Researcher: The target is the bacterial Holliday junction branch migration complex subunit RuvB: MTAPLRDRFGMTYHLNFYELDDVEQIVNRSARILNIDIDDETAIEIAKRSRRTPRIANRLLKRVRDYCQVRGDGKINNDHCFNAFEMLEVDETGLDSIDRKILEIIIDKFNGGPVGLNTIAAATGEDISTIEDVYEPYLIQLGFLDRTPRAGEISLKLKVHKVENPLSSRTK

The starting nanobody, numbered sequentially rather than by an antibody scheme, is: QVQLQESGGGLVQAGGSLRLSCAASGSIENFDRVGWYRQAPGKQREFVAISAAKLTLYAGSVKGRFTISRDNAKNTVYLQMNSLEPEDTAVYYCNVYVQQQEYWGQGTQVTVSA

Backbone model:
């Protein structure tokens, strides 16, 4: 499920993925509230790595700010922002070290799944709500994981397509 | 649209090595996620290796023997396969994500004889 445009009917729905423009606006608003000096270019780069999610965007903004206060003059510019992403181990698609740990556990301990989210939460030391609300939805959206028919259970995505037509999977 | 062409498959004796290549057509400056999957006769397609930015993952059965890599300038993904075993016999497929769209190659056959 992709993040929705702002819903005129006020209905809030699963995964709550926002458009990049909306996440950028959230970053800019949060920076103003927090008295963080940020330019538009940097706000976009934070938004790109925010998993289309306002809570993640706000957290990332604060972590980037904290990095810049230690390493620089406190101003968030593109160079400091990218250095912060490197130190925080957040890649250009927004995956972080917990995403990687989840995937490694599924592969190494569960042979690619299937596995319950409670088991993943226990194995990672993360709250199950964080796994369910933050990590699972985005890893599914990026094609790393699938839900099984059993609720609360996931597996590594094994894309089984008919061999004769793998390049057209986007149209079928 | 991205087209992918695998090459480098063939027949090899157990203990041998092969290097698979996956050349992408068109102008692809950045792959978001690249990977290799394989399908043995009569079995479901299974995960072999994935690389995304700084993340590299391998199936347990190939960890330590296979290495995924990529050359973004050449739009090419590689799978170096060492210490091959007969159980590695399969059609190997390249898979990429570009801008959240998934693309697959046609596959290349790898056959490992005892």

Modeller: All structures and binding outcomes here are computed, not measured, with each design judged by a model's score for its interface.

Researcher: What does the first replacement, A52H in the binder's CDR2, do?

Modeller: It is superior by the score and becomes the baseline. Alanine touches only the target's F144. Histidine keeps that contact, reaches L95 and L142, and hydrogen-bonds to T93. A larger ring with polar nitrogens seems to suit this partly greasy, partly polar spot.

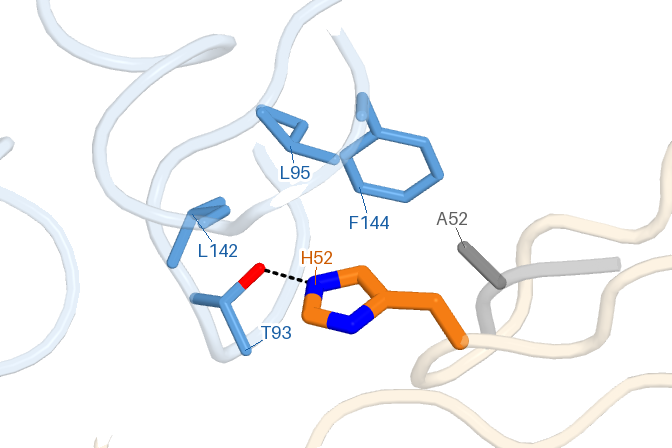
A52H beside target T93, L95, L142 and F144, with the old side chain gray, the new one orange and target residues blue. Only one of the repeated predictions is pictured each time, with dashes for its possible hydrogen bonds; the text follows the consensus of the predictions, so the two can differ.

Researcher: And I50E/L55Y/Y58E, all in CDR2?

Modeller: That step is far inferior by the score, and the model cannot place the binder with confidence. In the baseline, I50 and L55 both rest on the target's F144, while Y58 only grazes its I107. Putting charge and bulk against an aromatic patch may be costly, but the individual effects cannot be separated.

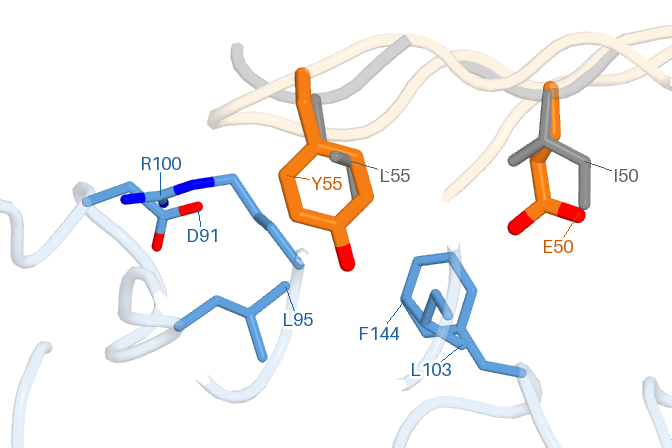
L55Y and I50E laid onto the earlier pose, near target R100, L103 and F144.

Researcher: What about E102D in CDR3?

Modeller: By the score it is superior, so it carries forward. Both acids lie against the target's L158, but aspartate also forms a salt bridge with K157, perhaps because its shorter chain positions the charge better. The binder's R45 also gains a backbone hydrogen bond with target H161.

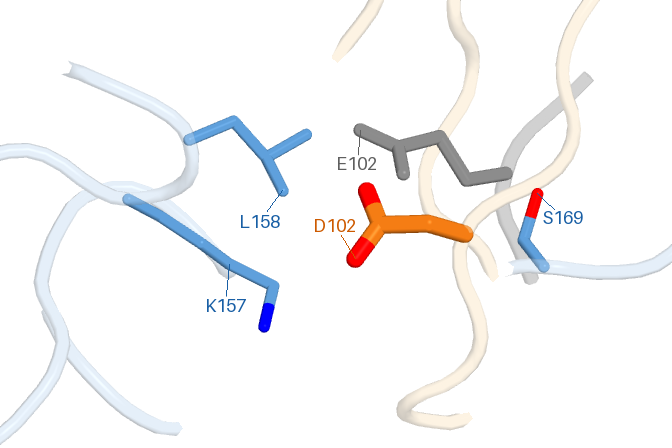
E102D with target K157 and L158.

Researcher: Suppose that position then changes again, with D102S?

Modeller: Serine is inferior by the score, so aspartate stays. Small and uncharged, it loses both the bridge to target K157 and the contact with L158, leaving no lasting partner.

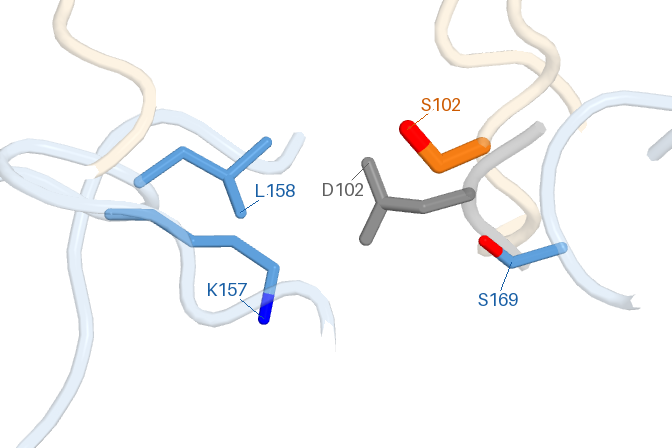
D102S with target K157 and L158.

Researcher: How does D32P in CDR1 fare?

Modeller: It scores about level, and the baseline stands. Proline gives up aspartate's contact with target L142, and the pose shifts, loosening the binder from G143, V160 and H161. The contacts don't explain why those losses cost so little.

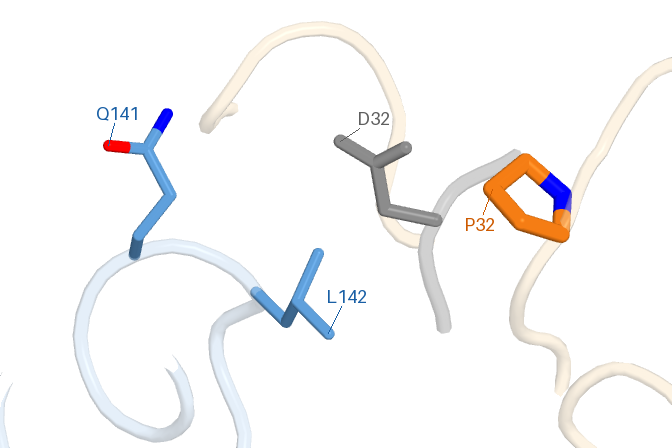
D32P near target Q141 and L142.

Researcher: And in combination, as D32P/R33Q/K54R?

Modeller: This step is superior by the score, and all three enter the baseline. R33 hydrogen-bonds to the target's G143 backbone, whereas Q33 bonds to the L142 backbone and K159, still touching F144. In CDR2, K54 has no steady partner, but R54 forms salt bridges with target E86 and E92. P32 just brushes T93.

The pose shifts, bringing the binder's Y37, N95 and D102 against target K159 while some contacts with L158, V160 and H161 go. Since proline alone is neutral, the new polar pairings are plausible contributors, though no single replacement can take the credit.

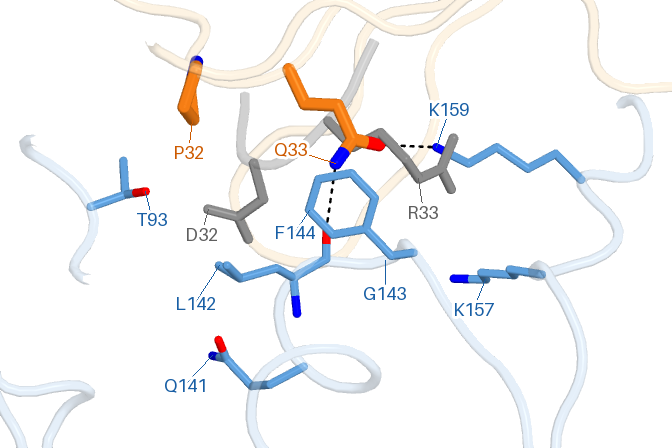
R33Q and D32P with target T93, L142, G143, F144 and K159.

Researcher: What happens with L55K in CDR2?

Modeller: The score rates it far inferior. Leucine nestles against the target's R100 and F144, whereas lysine brings a positive charge close to that arginine, which probably repels it. The neighbouring R54 also loses its bridge to target E86.

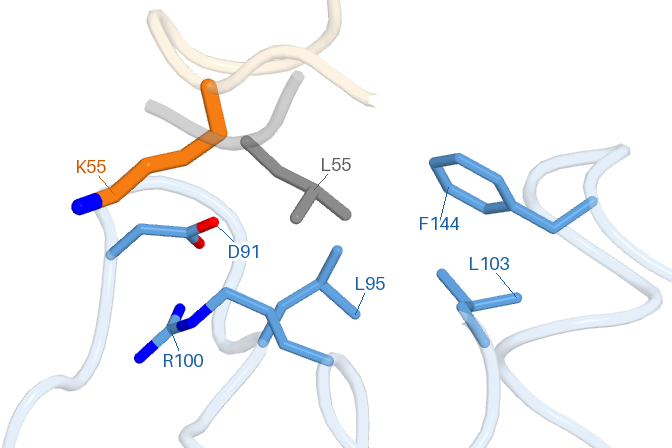
L55K near target R100 and F144.

Researcher: Does Q100S in CDR3 make a difference?

Modeller: The score is essentially unchanged, and the baseline keeps glutamine. Serine no longer reaches target Q141, and the binder's Q33 slips off F144, so neither contact appears decisive alone.

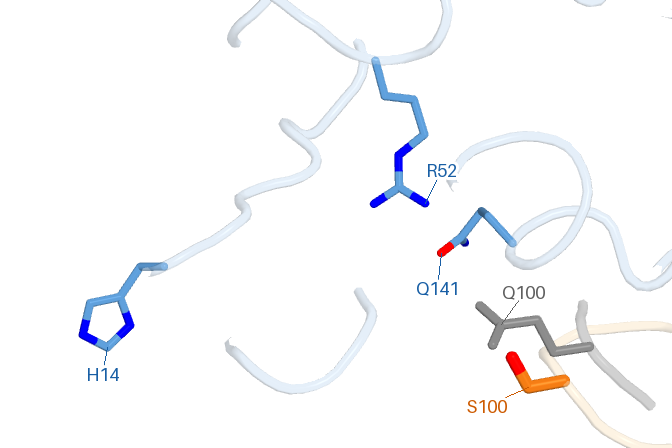
Q100S near target Q141.

Researcher: What of Y58R/Y97W/D102N, across CDR2 and CDR3?

Modeller: Together they are far inferior by the score. Position 58 still only skims target I107. W97 keeps tyrosine's contacts and adds a backbone bond to target L142 and contact with K157. However, N102 trades salt bridges with K157 and K159 for a hydrogen bond to K157, and the shifted pose pulls the binder's Y37, N95 and W104 off K159. Losing that cluster may outweigh the additions.

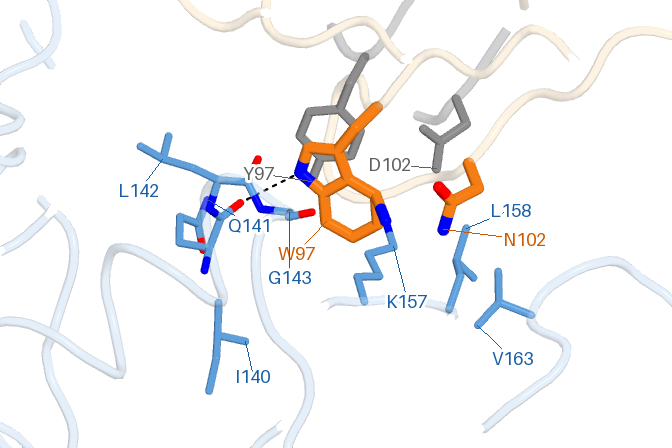
Y97W and D102N with target Q141, L142, G143 and K157.

Researcher: How about N95D in CDR3?

Modeller: It roughly ties on the score and is not kept. Asparagine's hydrogen bond to target K159 becomes a salt bridge. That lysine already pairs with the binder's D102, so another acid may add little.

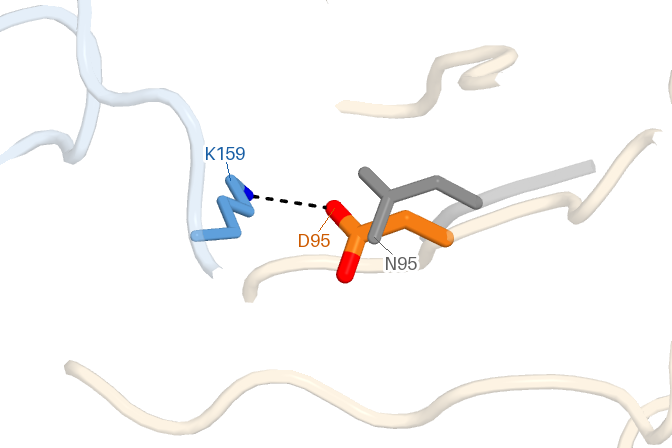
N95D with target K159.

Researcher: Back in CDR2, what does L55F give?

Modeller: A design that is inferior by the score. Phenylalanine retains leucine's contacts with target R100 and F144 and adds L95 and L103. The extra contacts don't explain the decline, though the rigid ring may fit less comfortably.

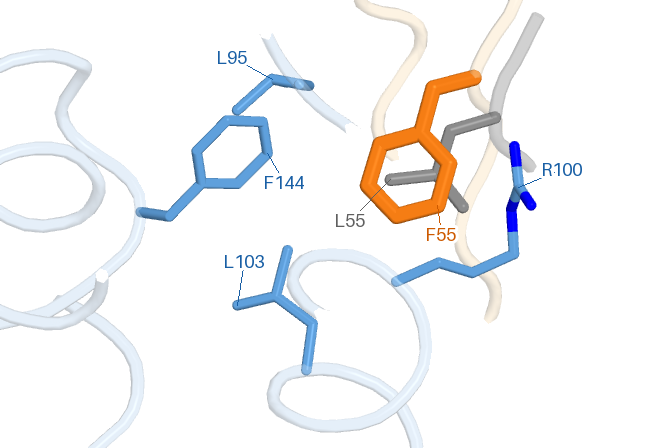
L55F with target L95, R100, L103 and F144.

Researcher: And L57F/Y97E/Q100F?

Modeller: By the score, that combination is far inferior. In CDR2, F57 keeps target L103 and I107 but exchanges F144 for E104. E97 bridges to target K159, abandoning tyrosine's bond to the Q141 backbone and its contacts with L142 and G143. F100 touches Q141 as glutamine does. The binder's Q33 and L55 also lose their holds on target L142 and F144 respectively, suggesting a general loosening around that loop.

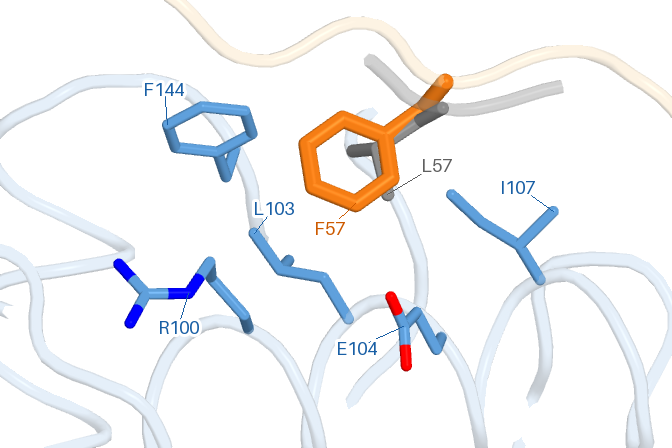
L57F with target L103, E104, I107 and F144.

Researcher: Where does Y58D/Y97D/D102P land?

Modeller: It comes out far inferior by the score. D58, like tyrosine, hardly meets target I107. D97 leaves the Q141 to G143 stretch for a bridge with K159, while P102 forfeits both lysine bridges. The binder's Q33 and H52 lose target L142 too. The new bridge apparently cannot compensate, although the blame cannot be assigned to one replacement.

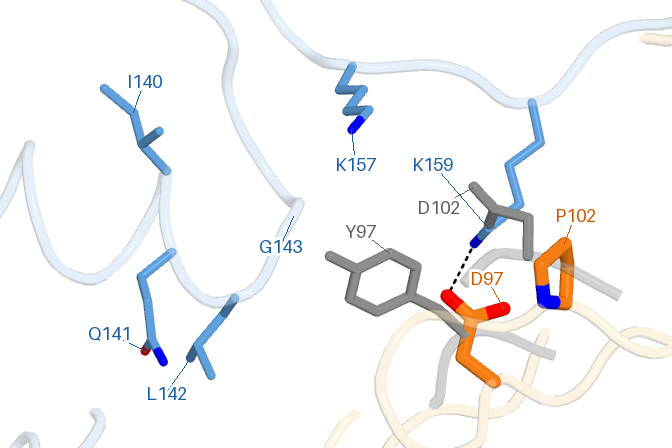
Y97D and D102P with target Q141, L142, G143, K157 and K159.

Researcher: What does N95P do?

Modeller: Proline is inferior by the score. It touches target K159 but cannot offer the polar pairing of asparagine or aspartate. It may also distort the base of CDR3, and the effects spread: the binder's H52 loses target T93 and L142, and its L57 loses F144.

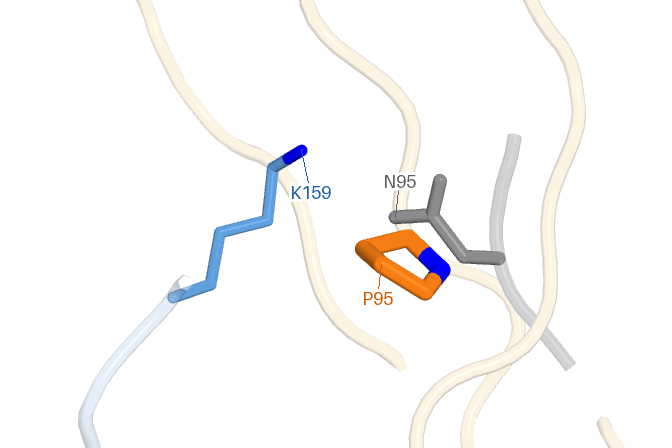
N95P with target K159.

Researcher: And R54L?

Modeller: The score puts it far below the baseline, a clearly inferior design. Arginine bridges the target's E86 and E92, whereas leucine scarcely reaches E92 and has no charge to offer. The binder's N95 also loses its bond to target K159. This acidic patch seems to call for a long, basic side chain.

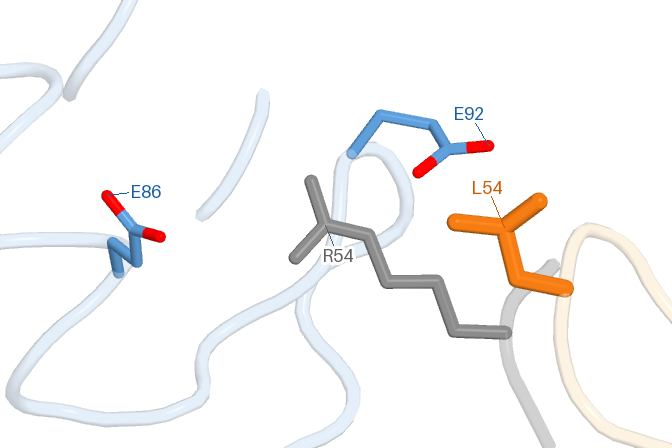
R54L near target E86 and E92.

Researcher: How does D102Y compare?

Modeller: It is inferior by the score. Tyrosine finds hydrogen bonds to the backbones of target G143 and K172 and lies against K157 and L158. But both salt bridges go, and the pose shifts, taking the binder's Y37, N95 and W104 off K159. As with serine, losing the charge probably matters.

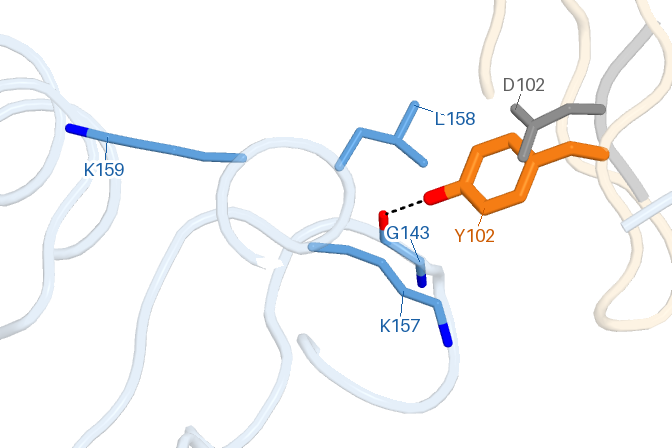
D102Y with target G143, K157, L158 and K159.

Researcher: What about Q33D in CDR1?

Modeller: Aspartate proves far inferior by the score. It bridges to target K159 but lacks glutamine's bond to the L142 backbone and its contact with F144. The binder's D102 also loses target K157. Glutamine's amide can both donate and accept hydrogen bonds, which likely suits this position better than a short acid.

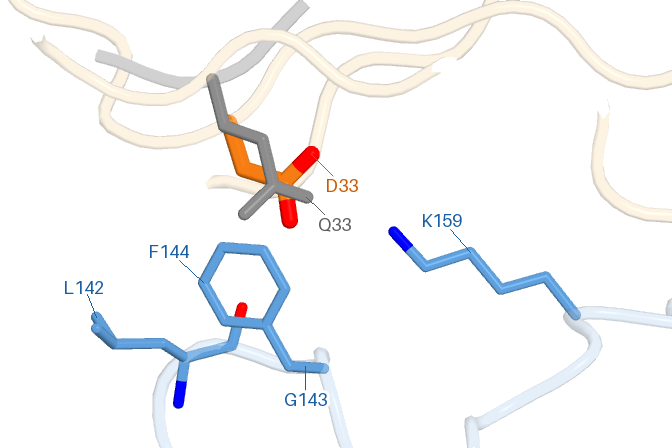
Q33D with target L142, G143, F144 and K159.

Researcher: Which design is best overall?

Modeller: The baseline carrying D32P/R33Q/A52H/K54R/E102D. It is far superior to the start by the score, with a confidently predicted interface: QVQLQESGGGLVQAGGSLRLSCAASGSIENFPQVGWYRQAPGKQREFVAISHARLTLYAGSVKGRFTISRDNAKNTVYLQMNSLEPEDTAVYYCNVYVQQQDYWGQGTQVTVSA

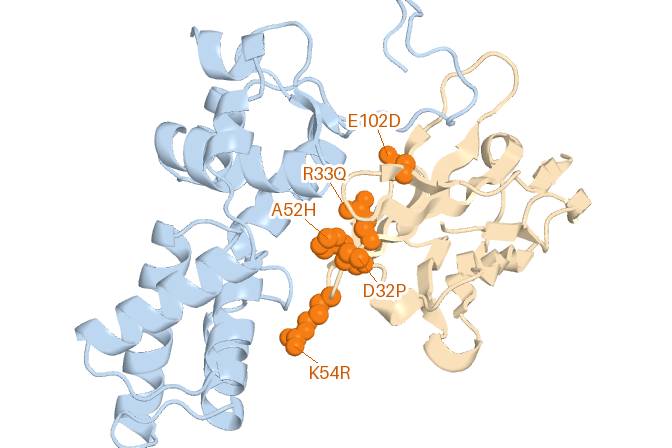
The final complex, with the target pale blue, the binder pale orange and the side chains that differ from the start as orange spheres.

Researcher: So what does this target want from a binder?

Modeller: The predictions favor hydrophobic side chains over the target's F144, L103, I107 and L156, supplied by the binder's F47, I50, L55 and L57. At position 55, leucine beats both a ring and a positive charge. Alongside, they favor H52 bonding to target T93, and Q33 and Y97 bonding to the backbone at L142 and Q141.

Around that core, they favor matched charges: the binder's R54 toward target E86 and E92, and its D102 toward K157 and K159, with asparagine or aspartate at 95. The binder's K63 also pairs with target D108, though that position is untested. Positions 32 and 100 look more tolerant.

The things to avoid are a positive charge beside target R100, proline at binder position 95, losing the charge at 54 or 102, and trading contacts with the target's Q141 to F144 stretch for another salt bridge to K159.